Antibody Fv variants against the phosphocarrier protein HPr

The target is HPr from Bacillota, a small phosphocarrier protein of the bacterial sugar phosphotransferase system.

Target sequence: MVEEKVIIVNDEGLHARPAARYLQEAIKYQCDITLIKDNVEYDGKSILSILSMGAFKGSEITIRCNGDDEKAALENLKDFIENELH

Starting Fv sequences: VH: QVQLVQSGAEVKKPGASVKVSCKASGYNAINADFHWVRQAPGQGLEWMGRIYRSRPEPKYAPRLQDRVTMTRDTSTSTVYMELSSLRSEDTAVYYCARQHGDSMEYWGQGTTVTVSS VL: DVVMTQSPLSLPVTLGQPASISCKSSQSLLLDDFINILNWFQQRPGQSPRRLIYWASTRSSGVPDRFSGSGSGTDFTLKISRVEAEDVGVYYCMQRVEAIHTFGQGTRLEIK

A model of the two together, with the target as the first chain:
Amino acid sequence: MVEEKVIIVNDEGLHARPAARYLQEAIKYQCDITLIKDNVEYDGKSILSILSMGAFKGSEITIRCNGDDEKAALENLKDFIENELH
Amino acid sequence: QVQLVQSGAEVKKPGASVKVSCKASGYNAINADFHWVRQAPGQGLEWMGRIYRSRPEPKYAPRLQDRVTMTRDTSTSTVYMELSSLRSEDTAVYYCARQHGDSMEYWGQGTTVTVSS
Amino acid sequence: DVVMTQSPLSLPVTLGQPASISCKSSQSLLLDDFINILNWFQQRPGQSPRRLIYWASTRSSGVPDRFSGSGSGTDFTLKISRVEAEDVGVYYCMQRVEAIHTFGQGTRLEIK
Repeated sequence: MVEEKVIIVNDEGLHARPAARYLQEAIKYQCDITLIKDNVEYDGKSILSILSMGAFKGSEITIRCNGDDEKAALENLKDFIENELH
Repeated sequence: QVQLVQSGAEVKKPGASVKVSCKASGYNAINADFHWVRQAPGQGLEWMGRIYRSRPEPKYAPRLQDRVTMTRDTSTSTVYMELSSLRSEDTAVYYCARQHGDSMEYWGQGTTVTVSS
Repeated sequence: DVVMTQSPLSLPVTLGQPASISCKSSQSLLLDDFINILNWFQQRPGQSPRRLIYWASTRSSGVPDRFSGSGSGTDFTLKISRVEAEDVGVYYCMQRVEAIHTFGQGTRLEIK
């Protein structure tokens, strides 16, 4: 199991098209992905879960990955949220 | 590769209860949302409810919420559905399904429950 | 509850020809003005259901590209570009936009 914190920097946060783009990346990985905000855990592969987080620009979230590809998933998803999410 | 294996067929009398098991094998397969769906003979699919990966309380279909209980045992990698106060209308094949993304991707083989006097 | 209506309920198709199945919902499945929370399932005779399409148009892993989903809001379509013998079965749409999920009544596809 690995985890890292990330700050949401894009204008829309994890909503609308950015949320869908994030999820299209996340479902490529075999491992379980959990997003954590304000000590509440969300299924990182579910659009309904992600939208219910209320993760907006400036929100701090933790990405937790657990499985065989956990390190690759964490590295790539953190990079995606920081640099590719728009 | 997730696989779901359900318990065997059951024959019950009206008023009894049935508890169907669904064993999830594969890497960390139990750590997900699971759904139960049933299908009466010659009929379509009916969603019964969902047990969440990250929330404590299941969500049940309103028609069944007073009779259905869904539970998870992480030590045995098994989810359960229990239906009480059985009626002949509850005769169906009962499926468990594991969520991937926003959909039920992996399905068990089904468990036939027959309710007859 | 969101009512899901499929048409036709019975669909005889000549082998190798296209097939099209309609699914209509009683309320919009478009979430956050971008993504439709609609799934398509296939159930072959004597088998468990199998997910074909999620988010209205995204194919599940291992689903042939002859299957495609389209539509938005309340009107959705599943298309099979060239029907094969193994495509015989019942096809269901399902909405997940509400916490209580609902299936369409099913469309039986048969080779004539």

The site spans a largely nonpolar helical surface (including A20, L23, I27, I47, L48 and L51), more polar strands (D32, T34, E41 to D43, N66) and loops carrying A16, K45 and S46. Binder residues take the prefix H: or L: for the heavy or light chain, target residues take none, and numbering is sequential along each chain. All structures and binding outcomes here are computed, not measured.

In the starting design, which is the initial lead, H:Y27, H:N28 and H:R53 hydrogen-bond to N66, D32 and T34, respectively. H:R98 forms a salt bridge with D32, and H:D102 engages S46 and I47. The light chain covers A16 and the helices.

The first design carries L:F34→E and is computed to bind about as well as the current lead. In CDR-L1, the phenylalanine rests against A16, R17 and A20. Glutamate keeps A16 and R17, while L:I35 takes over at A20 and L:L31 reaches L48, which may offset the loss of the ring. The replacement is not kept.

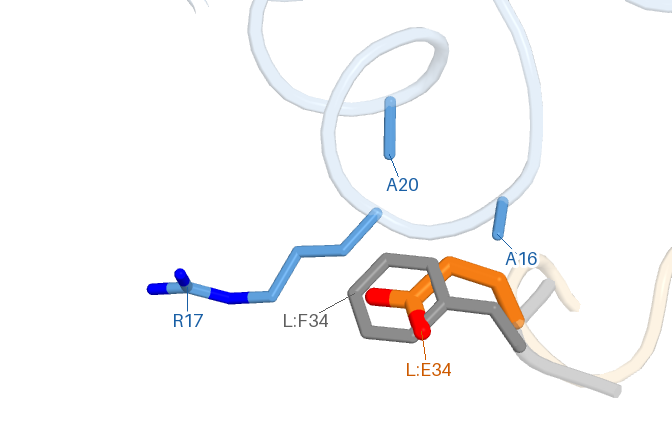
L:F34→E beside A16, R17 and A20, with the old side chain gray, the new one orange and target residues blue. The close-ups each come from a single predicted structure, whose polar contacts are dashed; the description keeps to bonds found in a majority of the models.

Put simply, pairing H:N31→D with L:F34→D is predicted to make the binder hold less tightly. In the lead, H:N31 of CDR-H1 grazes D32, so an acid there could be repelled, and the other replacement removes the ring from A16, R17 and A20. The variant cannot be placed reliably on the target, and this design alone does not separate the two effects.

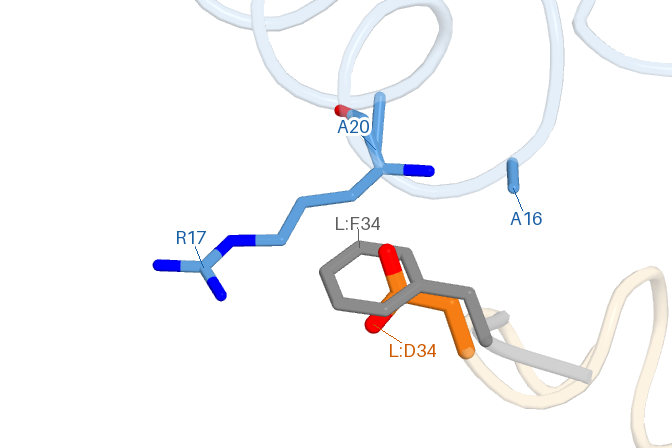
L:F34→D beside A16, R17 and A20.

The variant with H:S54→N and H:R55→L has lower predicted affinity than the current lead. Within CDR-H2, the serine only brushes E41 and the arginine has no lasting target contact. The new complex is uncertain, and these sparse contacts do not explain the loss.

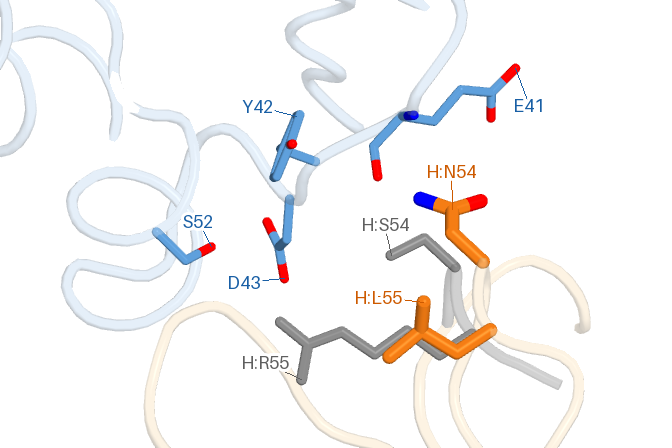
H:S54→N and H:R55→L near E41, Y42, D43 and S52.

Following H:N31→Y and H:H100→E, the modelled complex shows essentially unchanged binding. The tyrosine finds no stable partner. In CDR-H3, a histidine lying against K45 gives way to a glutamate near the like-charged D32. The H:R98 salt bridge disappears, as do the contacts of L:Y54 with I27 and L:W55 with Q24. These changes look unfavorable and leave the neutral outcome unexplained. The lead is retained.

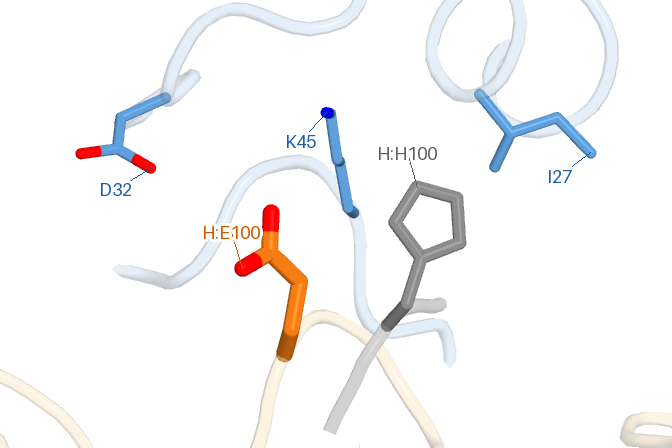
H:H100→E with I27, D32 and K45.

For L:F34→D alone, computed binding is about the same as the lead's. Aspartate gives up A20 but stays against A16 and R17, adding a hydrogen bond to the R17 backbone. Elsewhere, the H:Y27 hydrogen bond to N66 and the H:R98 salt bridge are lost. The replacement is not adopted, but its neutrality points to H:N31→D as the likelier liability in the earlier pair.

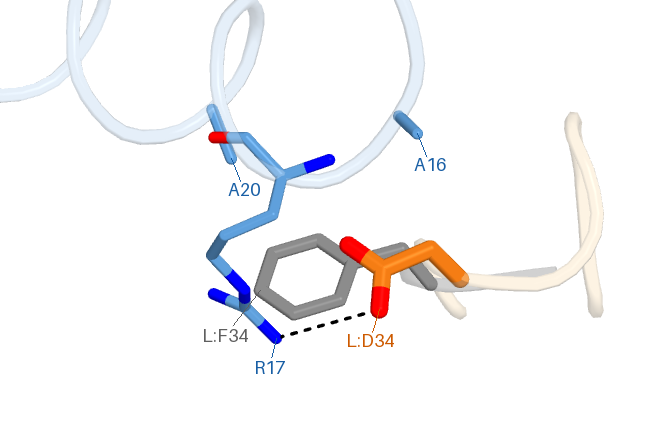
L:F34→D with A16, R17 and A20.

In plain terms, H:D102→I is expected to loosen the binder's hold. This CDR-H3 aspartate sits against S46 and I47, hydrogen-bonding to S46 and to the I47 backbone. An isoleucine side chain can make neither bond, which probably accounts for the decline, although the variant yields no dependable structure.

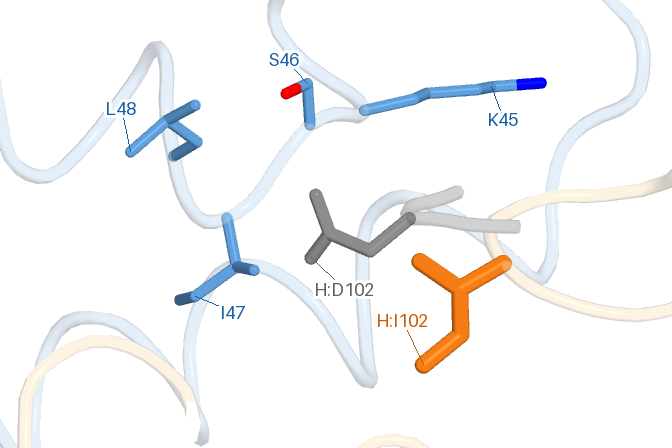
H:D102→I beside K45, S46, I47 and L48.

The design combining L:F34→Y and L:I35→D falls below the current lead in predicted affinity. Its binding geometry is unresolved. Tyrosine preserves the ring that meets A16, R17 and A20, whereas aspartate puts a charge where L:I35 touches the nonpolar I47. The latter is the more plausible cost, though it is not isolated.

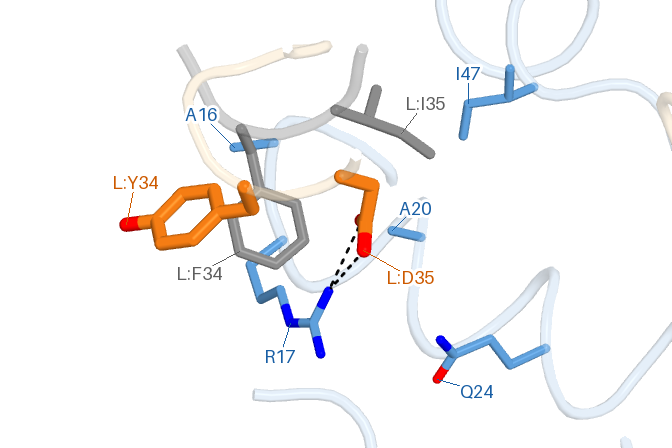
L:F34→Y and L:I35→D with A16, R17, A20, Q24 and I47.

After H:D102→M and L:F34→E, the complex shows severely impaired predicted binding, with no trustworthy arrangement of the partners. Methionine, like isoleucine, cannot reproduce the aspartate's hydrogen bonds at S46 and I47. Since L:F34→E alone is neutral, the heavy-chain replacement is the main suspect.

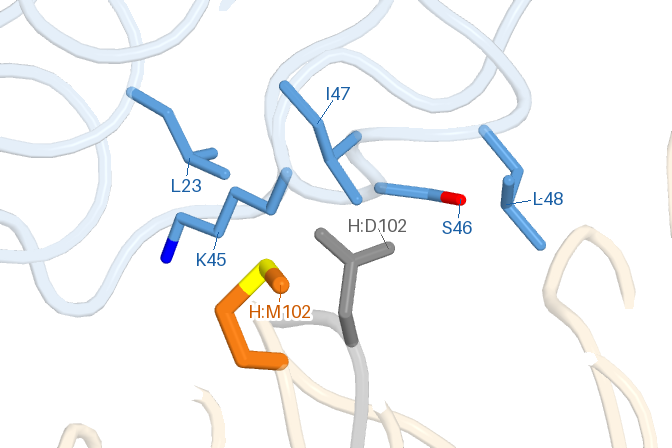
H:D102→M with L23, K45, S46, I47 and L48.

Computation gives weaker binding for H:R53→I. The CDR-H2 arginine hydrogen-bonds to T34 and brings positive charge to an acidic stretch of the target. The isoleucine's contacts cannot be assigned, but it offers neither property, which may explain the result.

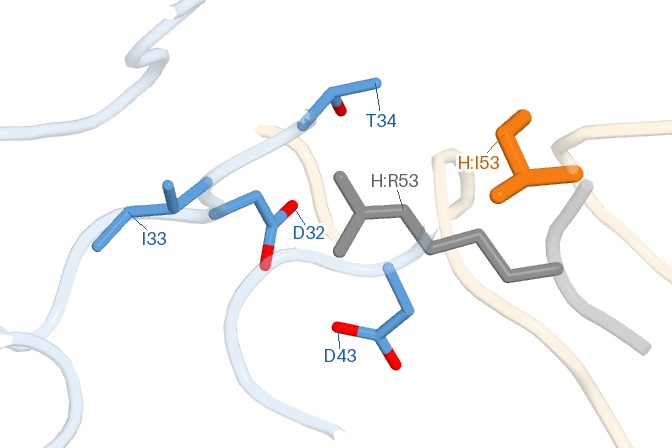
H:R53→I near D32, I33, T34 and D43.

Simply stated, H:N31→D on its own is predicted to weaken attachment. The original asparagine lies at the edge of D32, and aspartate has nearly the same shape but a negative charge. Repulsion is a reasonable inference, consistent with the tolerance of uncharged tyrosine in an earlier pair, though no reliable model confirms it.

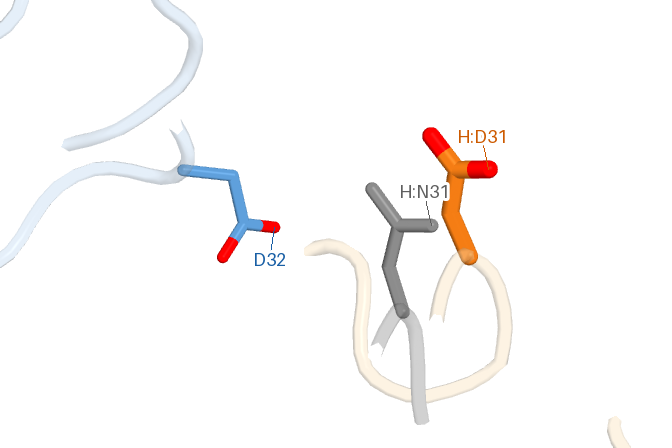
H:N31→D beside D32.

For the variant carrying H:R53→V and L:F34→Q, expected affinity is lower than the lead's, and placement on the target is uncertain. Valine removes the group that bonds to T34, while glutamine replaces the ring beside A16, R17 and A20. That light-chain position accepts other polar residues, so losing the arginine probably matters more.

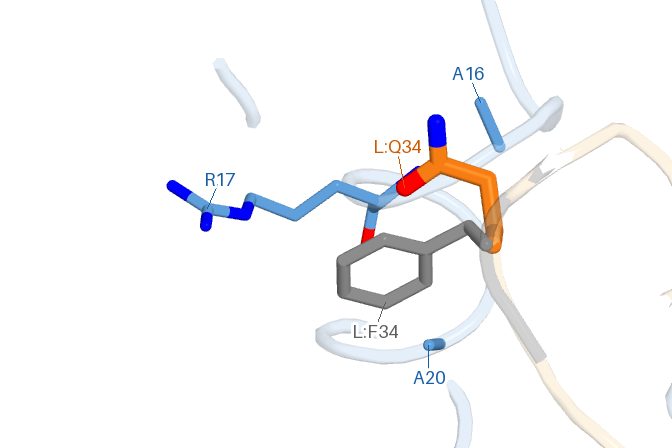
L:F34→Q with A16, R17 and A20, the variant overlaid on the earlier design's pose.

Following H:R53→L, modelled binding is impaired, and no well-defined complex emerges. Leucine cannot supply the hydrogen bond to T34 either. The agreement among differently shaped aliphatic residues suggests that this position needs arginine's polarity, charge or reach. The starting design remains the current lead.

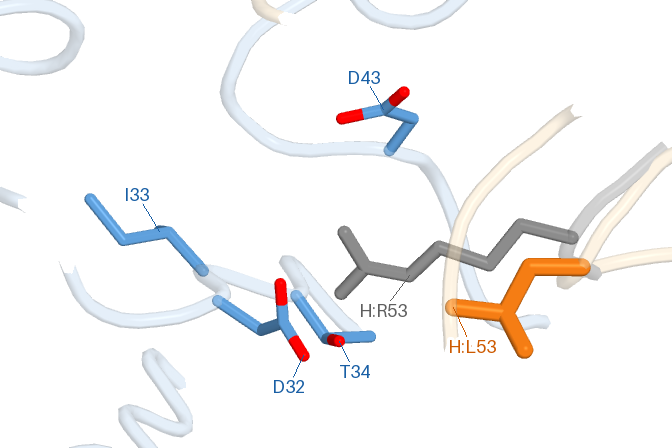
H:R53→L with D32, I33, T34 and D43, the variant overlaid on the earlier design's pose.

The computed result for H:S54→F is tighter binding. Where serine scarcely reaches E41, phenylalanine lies across T34, E41, Y42 and D43. Even polar strands offer backbone and side-chain carbon surfaces, and covering them with a broad ring likely provides the gain. This design becomes the current lead.

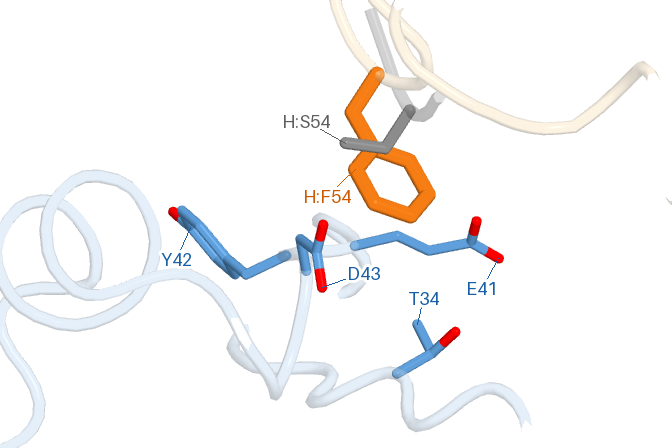
H:S54→F beside T34, E41, Y42 and D43.

Put simply, adding L:F34→E and L:V97→L is predicted to make the binder stick more tightly. The phenylalanine contacts A16 and A20 in this lead, whereas glutamate contacts A16 and R17, and L:I35 picks up A20. In CDR-L3, leucine just reaches L48, where valine has no consistent contact. H:N31 also gains a hydrogen bond to D32, although H:D33 approaches the like-charged D43. The earlier neutrality of L:F34→E hints at a role for the leucine, but the background differs, so neither can be credited alone. Both are carried forward.

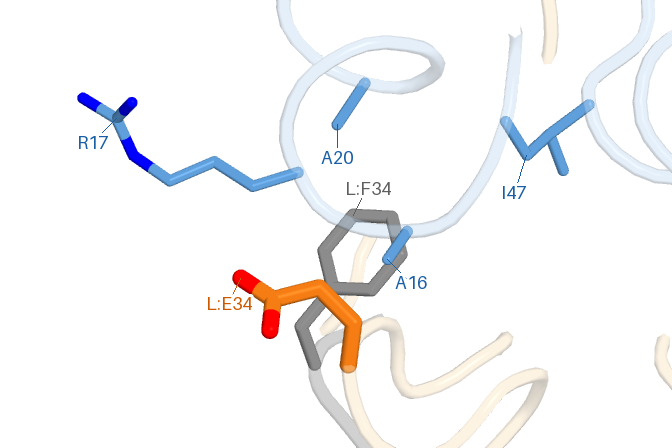
L:F34→E with A16, R17, A20 and I47.

Variant L:L31→V has far higher predicted affinity than the current lead. The CDR-L1 leucine touches L48 and L51, while valine keeps only L48, which L:I37 now also meets. The shorter side chain may let the loop settle more closely on the helix, though the contacts hardly account for so large a gain. The replacement is kept.

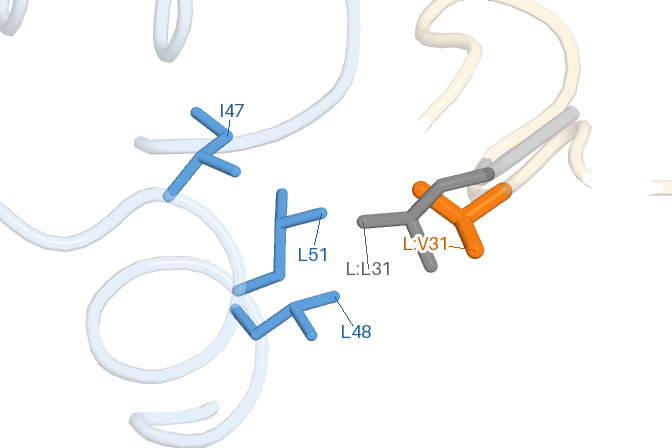
L:L31→V beside I47, L48 and L51.

With H:N28→T and L:R96→S, the complex shows improved predicted binding. The CDR-H1 asparagine hydrogen-bonds to D32 and the N66 backbone, whereas threonine only skims both. In CDR-L3, arginine and serine alike make marginal contact with L48. Elsewhere, H:N31 releases D32, H:R53 forms a salt bridge with it, H:D102 regains its contact and hydrogen bond with S46, and H:D33 no longer crowds D43. This rearrangement may outweigh the lost bonds, but cannot be assigned to either replacement. Both are kept.

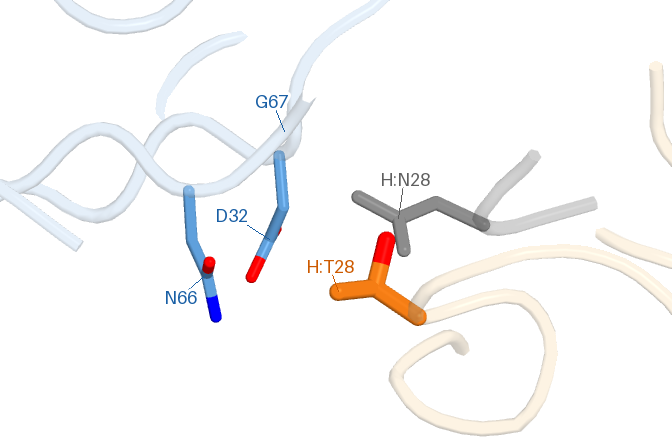
H:N28→T near D32, N66 and G67.

This last design is the best overall, with a confidently modelled interface and far better predicted binding than the start. It carries H:N28→T, H:S54→F, L:L31→V, L:F34→E, L:R96→S and L:V97→L.

Final Fv sequences: VH: QVQLVQSGAEVKKPGASVKVSCKASGYTAINADFHWVRQAPGQGLEWMGRIYRFRPEPKYAPRLQDRVTMTRDTSTSTVYMELSSLRSEDTAVYYCARQHGDSMEYWGQGTTVTVSS VL: DVVMTQSPLSLPVTLGQPASISCKSSQSLLVDDEINILNWFQQRPGQSPRRLIYWASTRSSGVPDRFSGSGSGTDFTLKISRVEAEDVGVYYCMQSLEAIHTFGQGTRLEIK

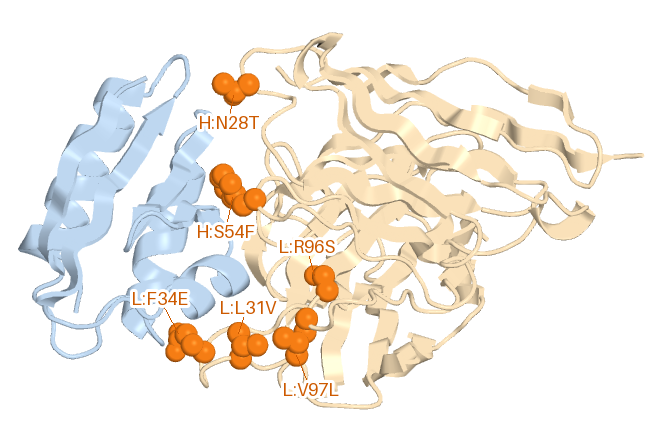
The whole final complex, with the target pale blue, the binder pale orange and side chains that differ from the start as orange spheres.

On the strands, the predictions favor a long, positive side chain at H:R53 to pair with D32, an aromatic ring at H:F54 over T34, E41 and Y42, and H:Y27 against N66 and neighboring G67. They also favor a small hydrogen-bond acceptor at H:D102 for S46 and the backbone of I47 and L48. On the helices, the preferred design sets compact L:V31 and nonpolar L:I35 and L:I37 against A20, I47, L48 and L51, with L:W55 over L23 and I27. Hydrogen bonds from L:D32 to the A16 backbone and from L:T58 to Q24 complete the interface, while light-chain position 34 accepts either phenylalanine or an acid. The predictions argue against aliphatic replacements at H:R53 or H:D102, an acid at H:N31 and, less certainly, an acid at L:I35.